# Substitutions in an antibody Fv against a manganese transport regulator

The target was the manganese transport regulator from Eubacteriales, or possibly one domain of it: MIVSLRVLQNSGGGDMEQEREHEFRTLKGYDLSQSRPITYAMEDYLEMICRSCGENGFVRISSLSEQLHVKPSSTSKMMGHLKECGLVDYEKYGLVSPTQQGWKLGQYLLHRHEVLNRFFCLINHTEEELEQTEQIEHFMNRRTVDSIERLILQLESQGNEKTTCEE

The starting Fv, numbered sequentially along each of its VH and VL chains: VH: EVQLVQSGAEVKKPGSSVKVSCKASGGTFITFLFSWVRQAPGQGLEWMGVILPLFDTANYAQKFQGRVTITADESTSTAYMELSSLRSEDTAVYYCARANLFQGYKGALHYWGQGTLVTVSS VL: NFMLTQPHSVSESPGKTVTISCTRSSGSKIRVKYQWYQQRPGSAPTTVIYDNNKRPSGVPDRFSGSIDSSSNSASLTISGLKTEDEADYYCQSGYPLRNIIVFGGGTKLTVL

All structures and binding outcomes here are predictions from modeled complexes, not measurements.

## VH F102->L

The prediction for VH F102->L was far worse binding than the starting design, which was the first template (the best design so far). In CDR-H3, the phenylalanine had nestled against target C50, W103, G106, Q107 and L110. With leucine, the Fv could not be placed reliably. Leucine is also hydrophobic, but probably lacked the broad, flat surface to fill this site.

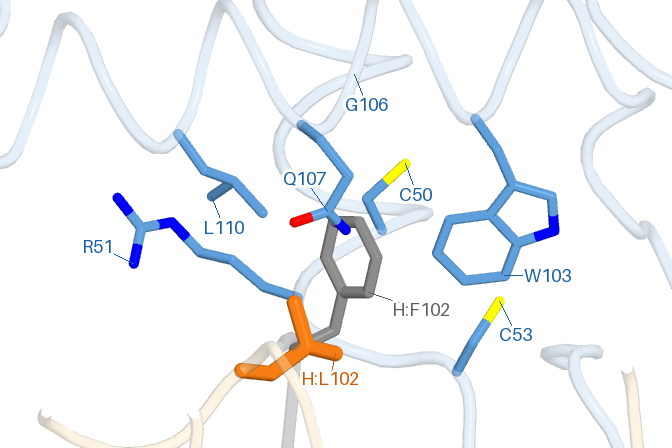
VH F102->L, with the old side chain gray, the new one orange, and target residues including W103 and L110 blue. Each close-up shows one of several predicted models, with close polar atoms joined by dashes; the discussion ignores those that don't recur across predictions.

## VL N99->L

Versus the template, VL N99->L was predicted to bind about equally well. Neither side chain made a lasting contact from this CDR-L3 position, and the substitution was not kept.

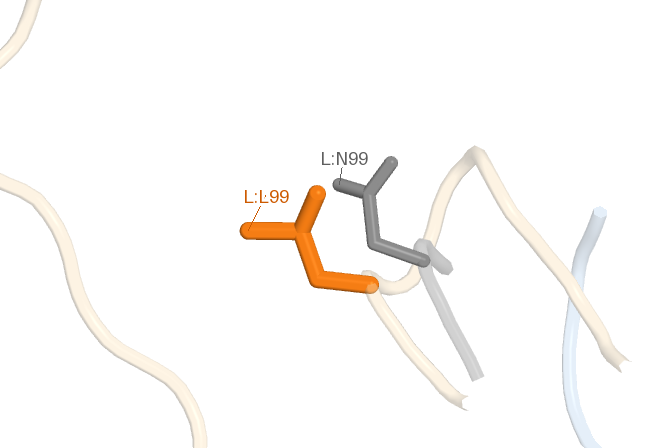
VL N99->L, with no target residue close enough to draw.

## VH F102->L / VL R98->H

With VH F102->L / VL R98->H, predicted binding deteriorated sharply. VL R98, in CDR-L3, had rested against target L153, but the variant gave no trustworthy pose to compare. The VH substitution had already done similar damage alone, so the histidine's effect remained unknown.

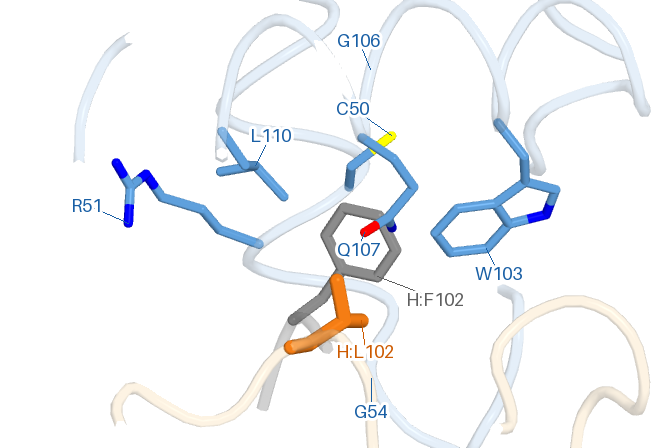
VH F102->L among target C50, W103, Q107 and L110.

## VH F102->Q

The VH F102->Q variant was expected to bind far less tightly than the template. No dependable binding arrangement emerged. A polar amide was probably a poor replacement for a ring lying against target W103 and L110.

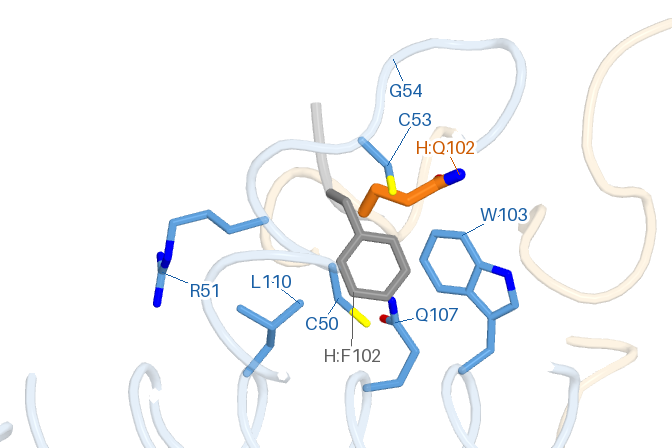
VH F102->Q near target C50, W103 and L110.

## VH G104->Y

For VH G104->Y, the predicted call was better, and the variant became the template. Neither residue touched the target consistently, although VL P96 gained contact with target R118. Replacing a flexible glycine may have steadied CDR-H3, but the contacts gave no direct explanation.

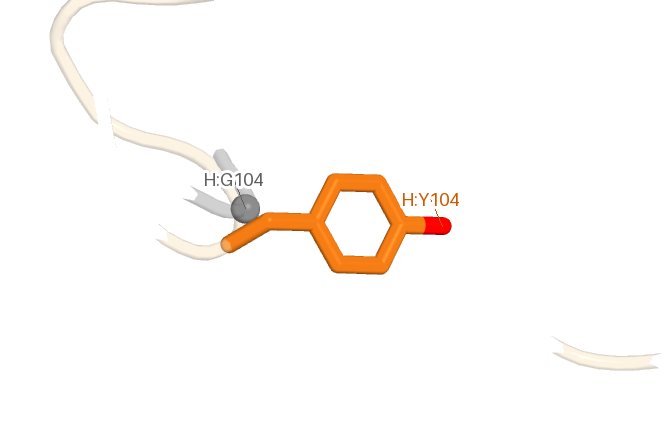
VH G104->Y, with no target residue within drawing range.

## VL Y95->A

Against the new template, VL Y95->A was predicted to bind far worse. This CDR-L3 tyrosine had leaned on target E156 and hydrogen-bonded to target N160. Alanine has neither the reach nor a polar group, which may explain why the Fv's placement became uncertain.

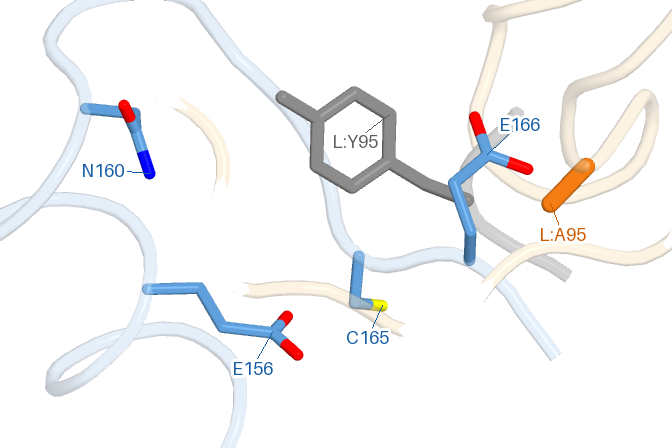
VL Y95->A near target E156 and N160.

## VH F55->L

With VH F55->L, predicted binding improved, and the substitution joined the template. The CDR-H2 phenylalanine had touched target K104 and Q107. Leucine kept only the Q107 contact, but neighboring VH L54 now reached that residue too. The smaller side chain may have let the loop settle against the helix.

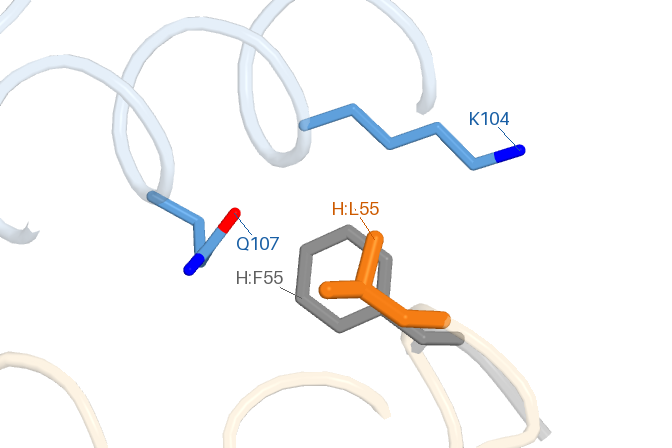
VH F55->L beside target K104 and Q107.

## VH L54->F / VH R98->N

The VH L54->F / VH R98->N variant was expected to bind much less tightly than the template. At VH 54, phenylalanine held on to target Q107 but lost W103 and K104. At VH 98, in CDR-H3, neutral asparagine gave up the salt bridge to target E55.

The Fv shifted, bringing VH Y111 onto target E55 and breaking the hydrogen bond from VH Q103 to the backbone of target R51. The added bulk, the lost charge or both could have been responsible.

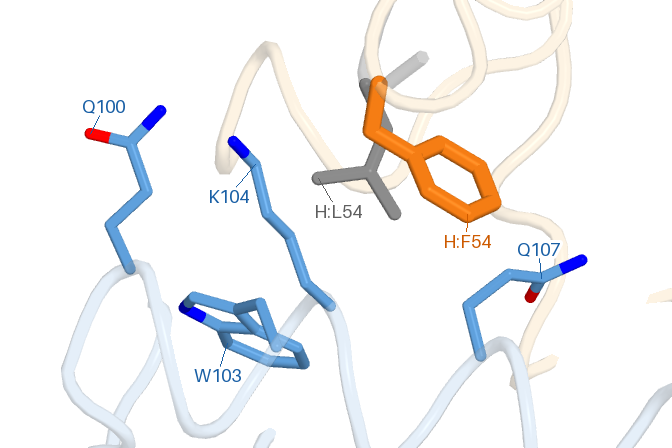
VH L54->F with target Q100, W103, K104 and Q107.

## VH G27->E

For VH G27->E, the prediction was far worse binding. This CDR-H1 glycine had only grazed target E55, and the variant had no convincing pose. Glutamate plausibly crowded the loop while placing one negative charge beside another.

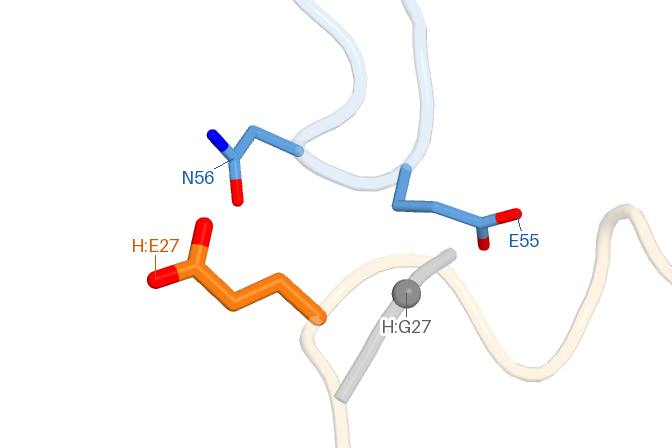
VH G27->E laid onto the earlier design's pose, near target E55 and N56.

## VH T28->V / VL Y95->D

Versus the template, VH T28->V / VL Y95->D was predicted to bind better, and both substitutions were carried forward. In CDR-H1, valine preserved threonine's contact with target W103, although the hydrogen bonds to the backbone of target E55 and G57 disappeared. VL D95 traded packing against target E156 for a salt bridge with target R118, while staying near E156's like charge.

CDR-L1 changed partners too: VL I30 left target E156 and gained C121, and VL R31 formed a salt bridge with target E114. The new charge pairs may explain why aspartate fared differently from alanine at VL 95, but neither substitution in this pair was tested alone.

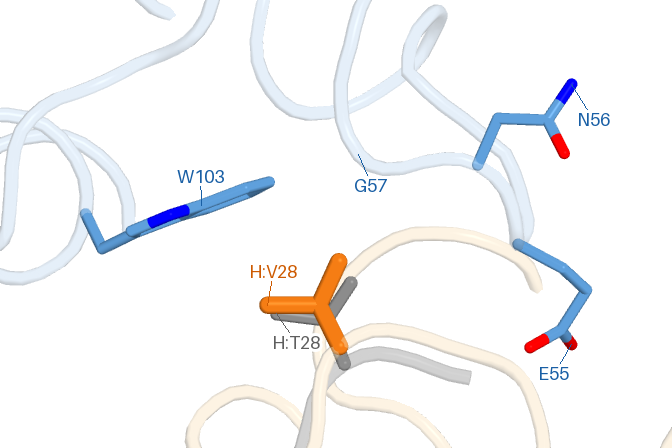
VH T28->V near target E55, G57 and W103.

## VL S28->T

With VL S28->T, predicted binding held about steady, and the template stayed. The CDR-L1 serine had sat against target E156, whereas threonine only brushed target R118 and E156. Its extra methyl group apparently added little.

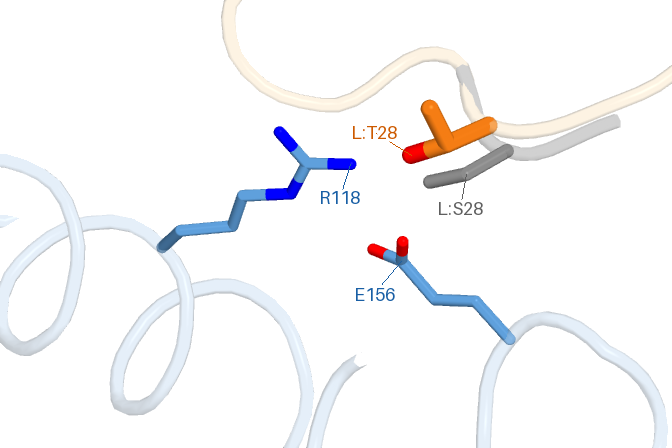
VL S28->T with target R118 and E156.

## VL K29->R / VL K33->R

The VL K29->R / VL K33->R variant was expected to bind about as well as the template and was not adopted. Both CDR-L1 substitutions preserved positive charge, and neither position engaged the target steadily before or after.

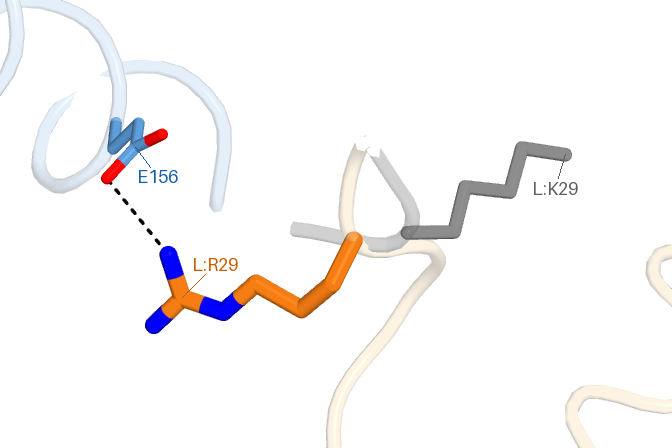
VL K29->R near target E156.

## VH K106->R / VL K33->R

For VH K106->R / VL K33->R, the predicted call was worse. VH 106, in CDR-H3, had no stable target contact in either the template or the variant, and VL R33 gained only a glancing one with target E128. These contacts did not explain the decline.

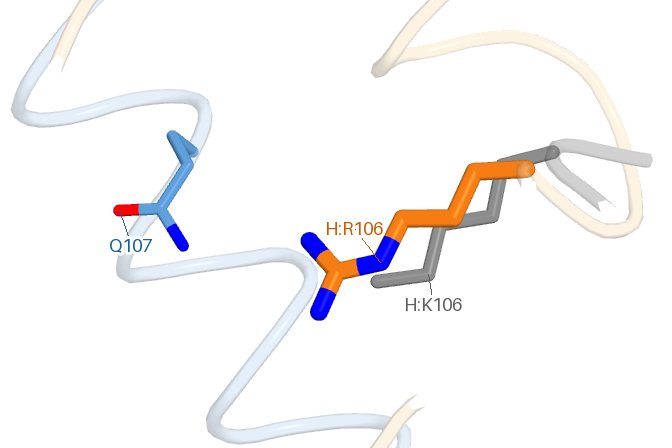
VH K106->R near target Q107.

## VH K106->R

Versus the template, VH K106->R alone was predicted to bind about equally well. Like lysine, arginine found no steady partner. The pose shifted, however, separating VH I30 from target W103 and VL S69 from target E127. The template was retained, and the result suggested that the previous decline was not due to this substitution alone.

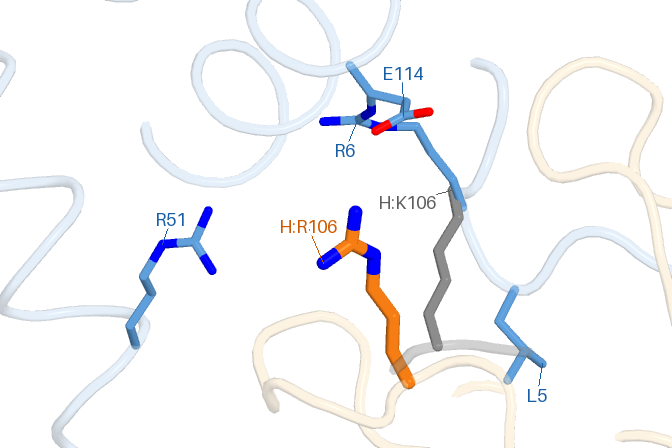
VH K106->R, with the old binder laid onto the new pose, near target L5, R6, R51 and E114.

## VL R98->Q

With VL R98->Q, predicted binding stayed level, so the template was unchanged. Glutamine still lay against target L153. It lost arginine's salt bridge to target E156 but also removed a positive charge near target R118, and those effects may have canceled out.

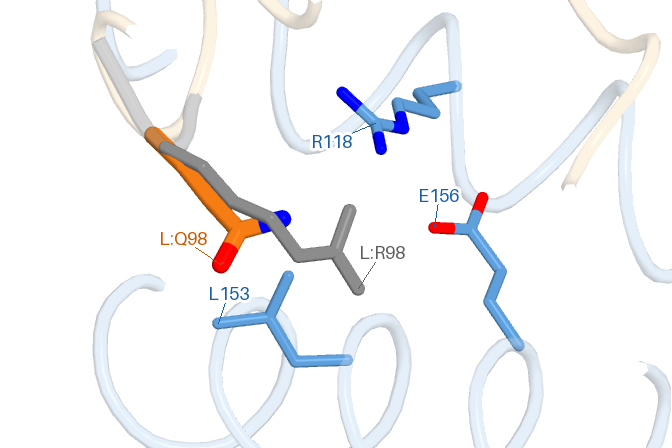
VL R98->Q among target R118, L153 and E156.

## VH F102->L / VL I30->D

The VH F102->L / VL I30->D variant was expected to bind far more weakly than the template. In a shifted pose, VH L102 merely skimmed target R51, and VH V28 and I30 lost target W103. VL I30 had fitted against target R118, C121 and L122, whereas aspartate only brushed target T163 and T164. A charge probably suited that largely nonpolar patch poorly, though the VH substitution alone could have accounted for the drop.

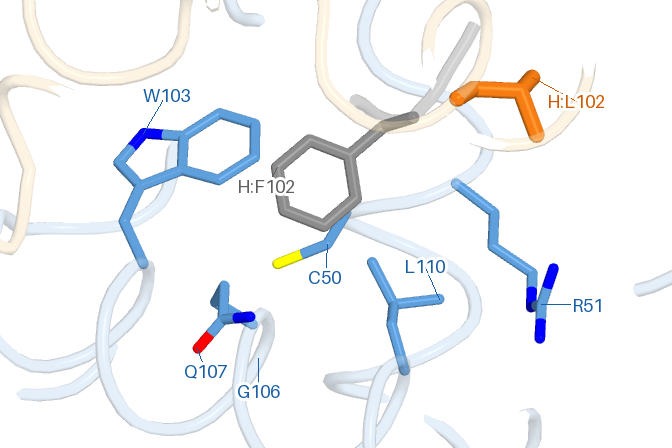
VH F102->L with target R51, W103 and L110.

## VH F102->R

For VH F102->R, the prediction was far worse binding. Arginine left the ring's site to lie against target R51, hydrogen-bond to the backbone of target C53 and pair with target E55. The Fv moved, and VH V28 and I30 again lost target W103. The new polar contacts apparently could not make up for the lost hydrophobic packing.

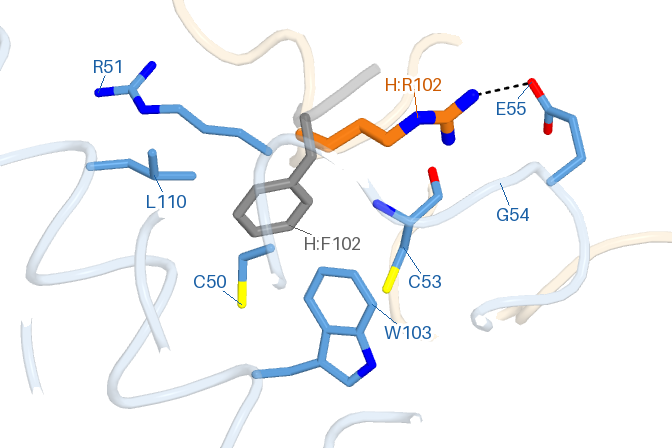
VH F102->R near target R51, C53, E55 and W103.

## The final design and what the target favors

The best design carried VH T28->V / VH F55->L / VH G104->Y / VL Y95->D. It was predicted to bind far better than the start, with a confidently modeled interface.

Its sequence: VH: EVQLVQSGAEVKKPGSSVKVSCKASGGVFITFLFSWVRQAPGQGLEWMGVILPLLDTANYAQKFQGRVTITADESTSTAYMELSSLRSEDTAVYYCARANLFQYYKGALHYWGQGTLVTVSS VL: NFMLTQPHSVSESPGKTVTISCTRSSGSKIRVKYQWYQQRPGSAPTTVIYDNNKRPSGVPDRFSGSIDSSSNSASLTISGLKTEDEADYYCQSGDPLRNIIVFGGGTKLTVL

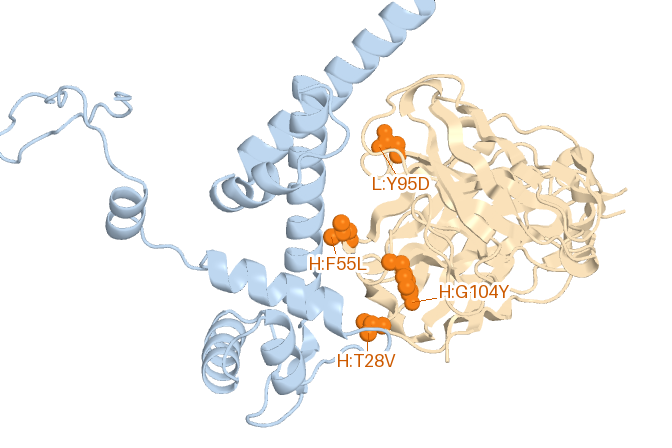
The final complex, with the target pale blue, the binder pale orange and side chains that differ from the start as orange spheres.

Above all, the predictions favored phenylalanine at VH 102, against target C50, W103, G106, Q107 and L110. Modestly sized, mostly nonpolar side chains (VH V28, I30, T31 and L54) surrounded target W103, while positively charged VH R98 and the backbone of VH G27 held target E55. Leucine was preferred to phenylalanine at VH 55 and tyrosine to glycine at VH 104, perhaps through their effects on loop shape.

In VL, the favored design set hydrophobic I30 against target R118, C121 and L122, and VL L97 against target V115 and I152. Complementary charges joined VL R31 to target E114 and E128, and VL D95 to target R118. The single substitutions at VL 28, 98 and 99 made little difference.

The predictions argued against leucine, glutamine or arginine at VH 102, glutamate at VH 27 and alanine at VL 95. They also disfavored VH L54->F / VH R98->N and, less strongly, VH K106->R / VL K33->R, although both warnings apply only to the pairs.